Substitutions in a minibinder for the Agrobacterium fabrum SSB domain

The target is the SSB domain of single-stranded DNA-binding protein from Agrobacterium fabrum.

Target sequence: VNKVILIGNVGADPEIRRTQDGRPIANLRIATSETWRDRNSGERKEKTEWHTVVVFNEGLCKVVEQYVKKGAKLYIEGQLQTRKWQDQTGNDRYSTEIVLQGFNSTL

Starting binder sequence: SSEEEVHLRPAELLARLNGGRFEEFVRKERERGSEDSEDELMIEMVRRVRAALRRFPGASDEAILDYVIQ

Every structure and every effect on binding described here comes from computation, not from experiment.

What happens when the starting binder takes E to A at position 31, in helix 2? Result: the mutant ranks higher and becomes the working design. Neither side chain keeps up a contact with the target. Elsewhere, binder E12 comes to rest against target Y67, while binder E38 loses its salt bridge to target K73, so any benefit is presumably indirect.

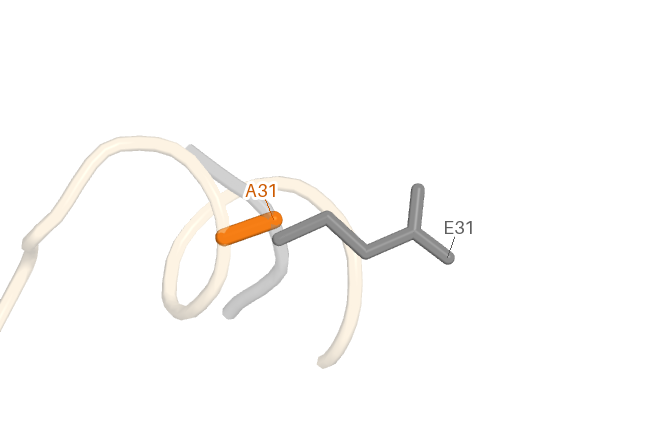
E to A at binder position 31, with the old side chain gray and the new one orange; target residues, blue in the close-ups, are too distant to appear here. The close-ups each come from a single predicted structure, whose polar contacts are dashed; some don't hold up in repeat predictions, and the text doesn't count them.

How does the binder fare with L to W at position 14, A to I at 15, N to L at 18 and D to M at 39? Result: it ranks far lower, and the working design stands. The original residues graze target L107 and lie against target Y67, K73 and I7, respectively. The mutant cannot be placed reliably on the target. Added bulk may crowd the interface, but no single substitution can be blamed.

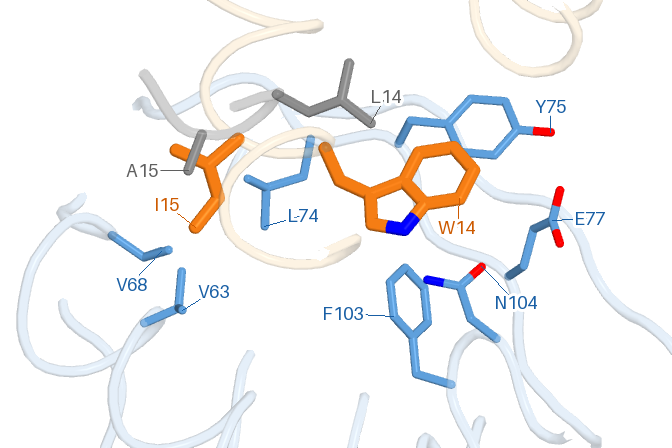
A to I at 15 and L to W at 14, with target residues including V63, V68, L74 and Y75.

What about reversing a charge in helix 1, with E to K at position 4? Result: predicted affinity is lower, and the substitution is dropped. Binder E4 brushes target F103, whereas lysine makes no lasting contact. Binder E12 also leaves target Y67, and binder N18 leaves target K73, which suggests a small disturbance along the helix.

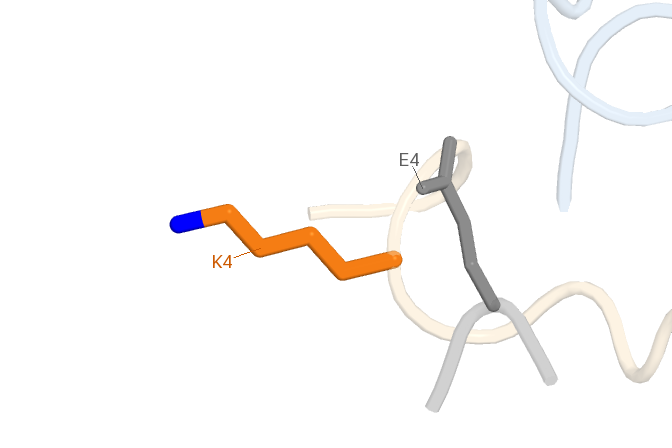
E to K at 4, with the old binder laid onto the new pose and no target residue near enough to draw.

What follows from H to M at position 7 together with A to Y at 15? Result: the modelled interface deteriorates sharply, and neither is kept. Binder H7 lies against target F103 and hydrogen-bonds to the backbone of F103 and S105, while methionine here meets only target G102. Binder Y15 still touches target Y67, but the pose shifts, separating binder E12 and R16 from Y67 and binder F22 from target K73. The large ring may be pushing the helix aside.

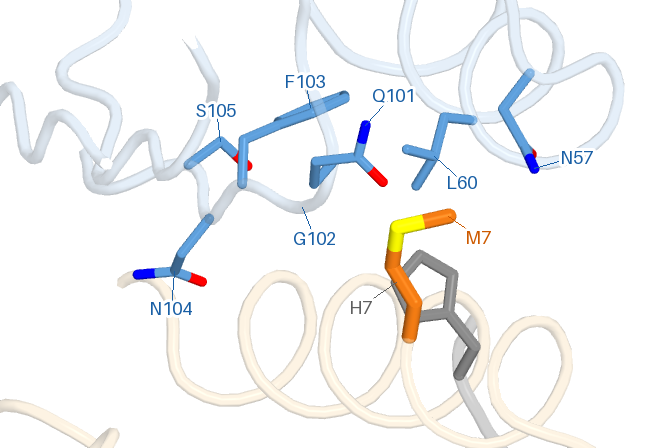
H to M at 7, with target residues including L60, G102, F103 and S105.

What is the effect of A to Y at position 11, E to Y at 12, F to M at 22 and R to A at 50? Result: the set is predicted to be very harmful and is discarded. Binder A11 sits lightly by target L60, V63, T106 and L107, where a tyrosine may not fit. The other substitutions replace binder residues that touch target Y67 and K73 and remove a salt bridge to target E77. No trustworthy pose emerges to separate these effects.

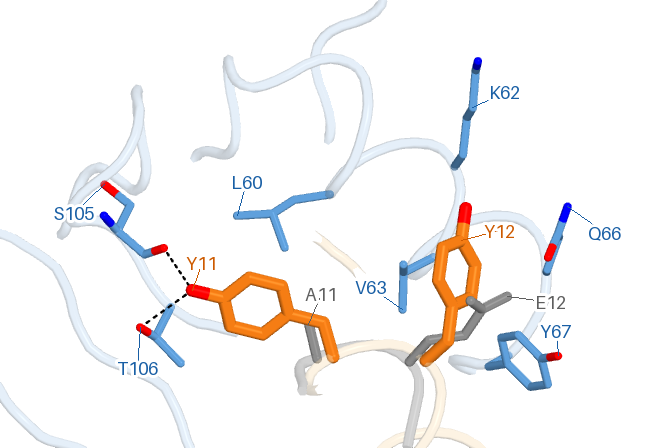
A to Y at 11 and E to Y at 12, with target residues including L60, V63, Y67 and T106.

Where does the binder stand after H to L at position 7, P to Y at 10, E to K at 44 and V to I at 49? Result: it ranks lower, leaving the working design unchanged. Leucine cannot make the histidine's hydrogen bonds and only skims the target loop around F103, and binder L8 loses target L60. These losses may outweigh new contacts from binder Y10 to target T106, binder L14 to target L107, and binder N18 to target A72 and the K73 backbone. Binder positions 44 and 49 stay clear of the target.

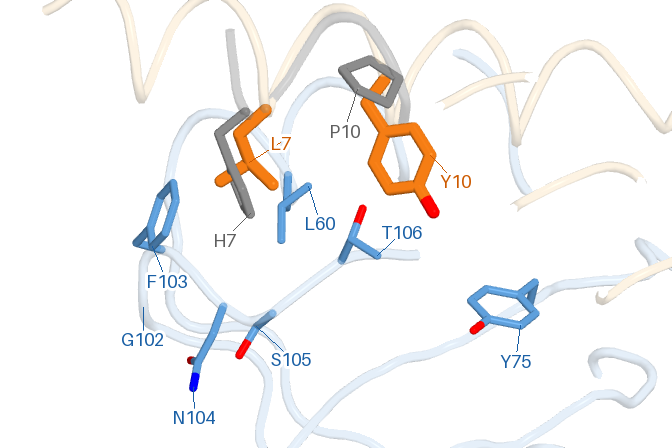
H to L at 7 and P to Y at 10, with target residues including G102, F103, S105 and T106.

And H to M at position 7, paired with E to D at 62? Result: the modelled interface improves, and both enter the working design. Binder M7 gives up the histidine's hydrogen bonds but nestles against target N57, L60 and F103, a largely nonpolar patch that plausibly suits a long, flexible side chain. Binder position 62, in helix 4, makes no contact either way, though its share is not isolated. In hindsight, Y15 looks the likelier problem in the earlier methionine mutant.

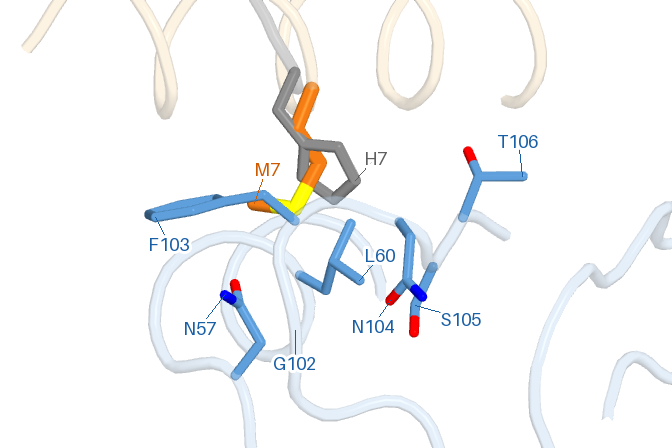
H to M at 7, with target residues including N57, L60 and F103.

What comes of N to Y at position 18 with F to E at 22? Result: predicted affinity is much lower, so both are set aside. Binder N18 and F22 each rest against target K73, but Y18 only grazes target K73 and Y75, and E22 finds no steady partner. Binder E12 also loses its packing and hydrogen bond with target Y67. A lysine has a long hydrocarbon stem, and covering it may matter more here than offering an opposite charge.

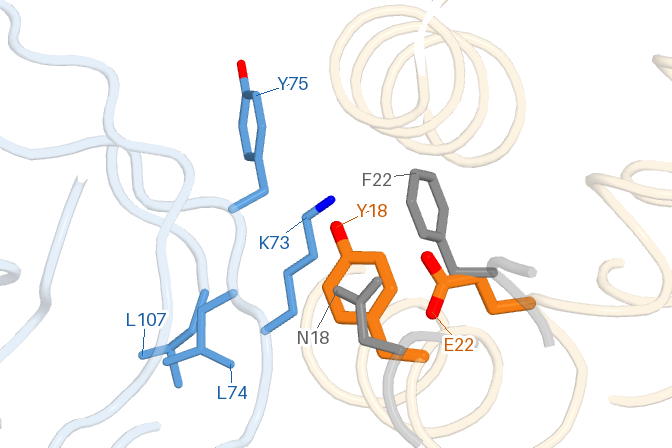
N to Y at 18 and F to E at 22, with target K73, L74, Y75 and L107.

How do E to L at position 3 and E to P at 23 affect the design? Result: the mutant ranks far lower and is not kept. Binder position 3 touches target F103 before and after, and position 23 touches nothing on the target. Binder M7 loses target L60, while binder N18 gains a hydrogen bond to the target K73 backbone. These contacts hardly explain so large a drop; proline may strain helix 2.

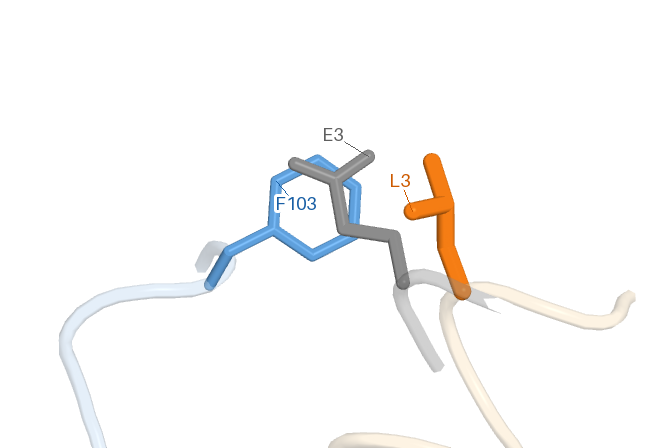
E to L at 3, with target F103.

What does A to L at position 15 do on its own? Result: it is predicted to be strongly harmful, and alanine stays. Alanine meets only target Y67, whereas leucine also reaches target V63 and V68, and binder E12 gains V63. However, E12 loses its hydrogen bond to Y67, binder R16 leaves Y67, and binder E4 leaves target F103. With these neighbors, the extra bulk seems to cost more than it brings.

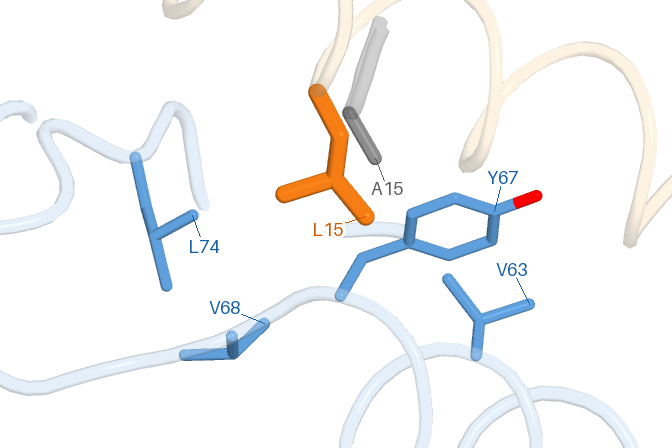
A to L at 15, with target V63, Y67, V68 and L74.

What if E to V at position 12 comes with V to S at 46? Result: the mutant ranks much lower, and the working design remains. Binder E12 lies against target Y67 and hydrogen-bonds to it, while V46, in helix 3, covers target Y75. Valine cannot make that bond and serine offers little nonpolar surface, so either could matter, but the prediction gives no dependable pose to inspect.

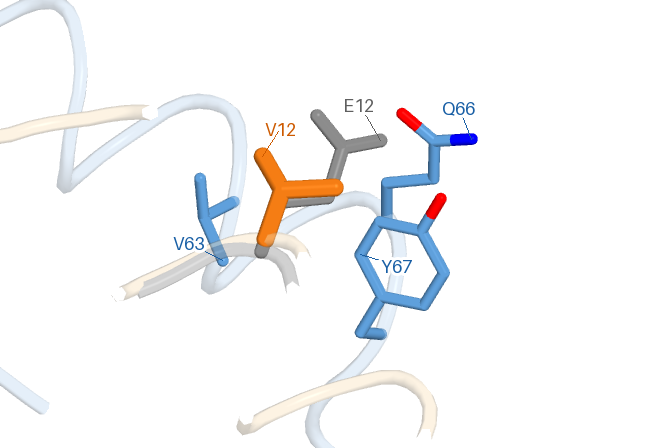
E to V at 12, with target V63, Q66 and Y67.

What happens with E to L at position 12, A to L at 15, G to Q at 19 and L to I at 65? Result: predicted affinity is higher, and all four join the working design. Binder L12 trades the hydrogen bond for nonpolar contact with target V63 and Y67. Binder L15 now lightly touches target V63, Y67, V68, L74 and L107, Q19 brushes Y67, and I65 stays off the target. Binder E4, R16 and I43 lose their hold on target F103, Y67 and I7, respectively. Since L15 alone is predicted to be harmful, its effect evidently depends on the accompanying substitutions, perhaps most on L12.

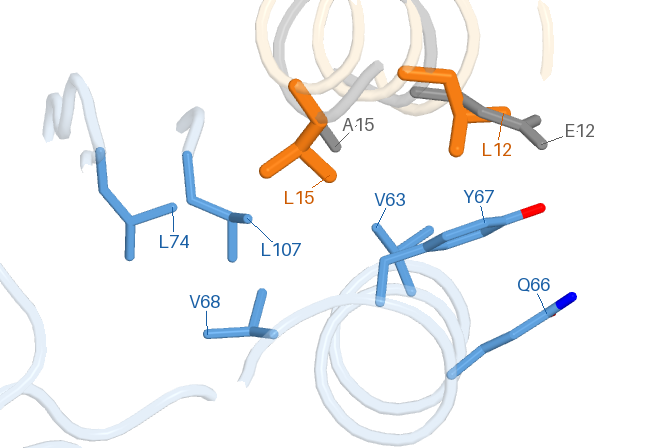
E to L at 12 and A to L at 15, with target residues including V63, Y67, V68 and L74.

What about D to W at position 39, in helix 3? Result: this lone substitution is predicted to be very harmful and is dropped. Binder D39 sits against target I7, on a strand, and with tryptophan no convincing complex is modelled. Although I7 is nonpolar, there may be too little room for the ring, or the negative charge near target K73 may be missed.

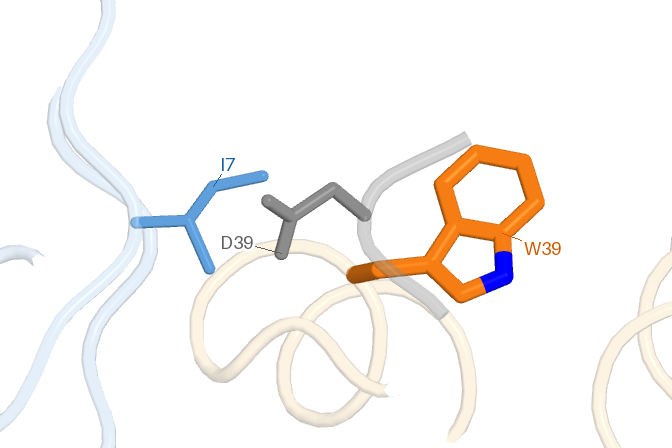
D to W at 39, with the mutant laid onto the earlier design's pose beside target I7.

How does the design respond to M to N at position 7, L to A at 15, A to E at 31 and M to Y at 45? Result: the modelled interface deteriorates greatly, and none is retained. Shorter, polar N7 loses target N57 and L60 and only skims target G102 and F103. Binder A15 meets just target Y67, and positions 31 and 45 make no contact. The pose shifts, parting binder L12 from Y67 and binder M42 from target K73. Binder R16 regains Y67, and binder E38 and D39 form salt bridges with K73, apparently too little to replace the lost packing.

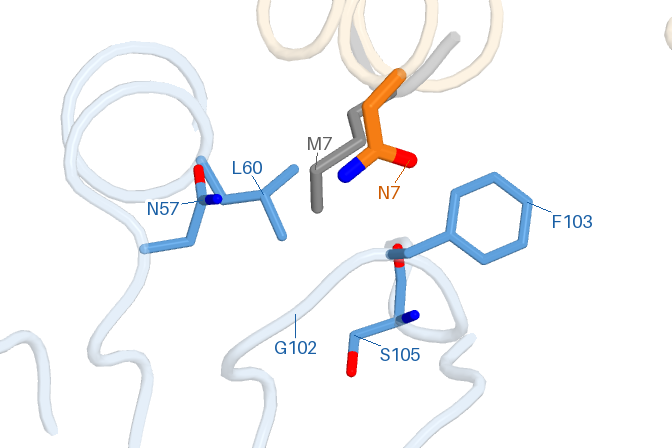
M to N at 7, with target N57, L60, G102, F103 and S105.

What is the outcome of L to F at position 8, L to G at 15, I to V at 43 and V to I at 46? Result: the mutant ranks far lower and is discarded. Binder L8 fits against target G59 and L60, L15 lightly touches the patch around target Y67, and I43 and V46 lie by target Y75. A bulkier residue at 8 or a helix-loosening glycine at 15 could upset this fit, but without a reliable pose the cause stays open.

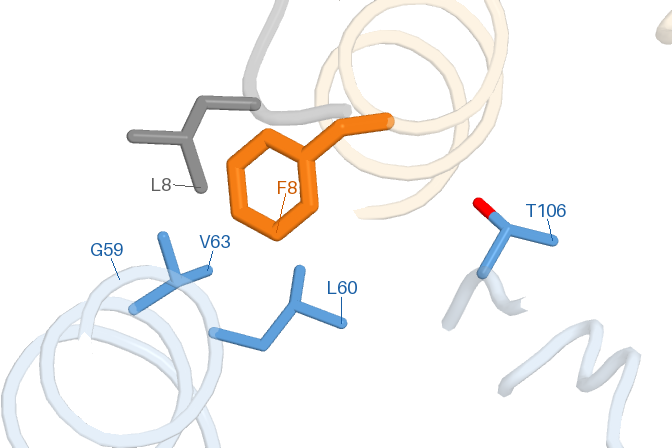
L to F at 8, with the mutant laid onto the earlier design's pose beside target G59, L60, V63 and T106.

And E to K at position 3, M to P at 7, L to F at 8 and N to D at 18? Result: predicted affinity is far lower, and the working design is unchanged. Binder P7 loses all the methionine's contacts and may distort helix 1, while F8 keeps target G59 but loses L60. Binder K3 gives up a faint touch on target N57, and position 18 still only grazes the target strand around K73. Uncovering L60 is a plausible cause, though no substitution is isolated.

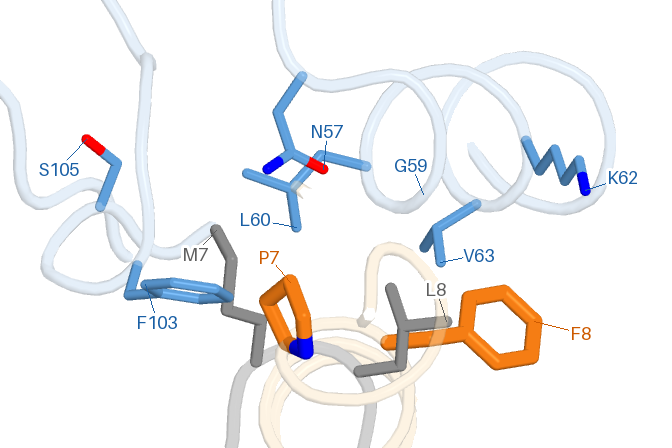
L to F at 8 and M to P at 7, with target residues including N57, G59, L60 and F103.

The best design overall carries H to M at position 7, E to L at 12, A to L at 15, G to Q at 19, E to A at 31, E to D at 62 and L to I at 65. It ranks far higher than the starting binder, and its interface is predicted with confidence.

Final binder sequence: SSEEEVMLRPALLLLRLNQGRFEEFVRKERARGSEDSEDELMIEMVRRVRAALRRFPGASDDAIIDYVIQ

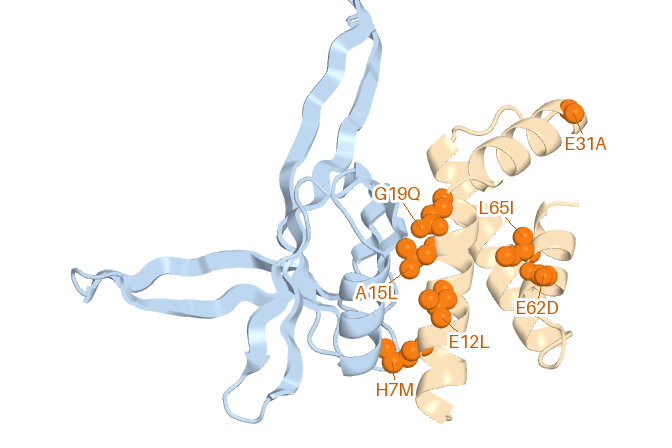
The whole final complex, with the target pale blue, the binder pale orange and the side chains that differ from the start as orange spheres.

For this target, the predictions favor a mostly nonpolar face on binder helix 1: a flexible methionine at 7 against target N57, L60, G102 and F103, leucine at 8 against target G59 and L60, and leucine at 12 against target V63 and Y67. Leucine at 15 is favored only alongside the substitutions at 12, 19 and 65. On the target's strands, the favored design keeps aromatic binder F22 against K73, compact D39 against I7, M42 across I7, K73 and Y75, and V46 on Y75, with positively charged R50 pairing with target E77.

The predictions argue against tryptophan at binder position 39 and lysine at 4. Less directly, since these come only in combinations, they disfavor aromatic rings at 8, 11 and 15, new prolines in the helices, and polar replacements for the nonpolar residues at 7, 22 and 46.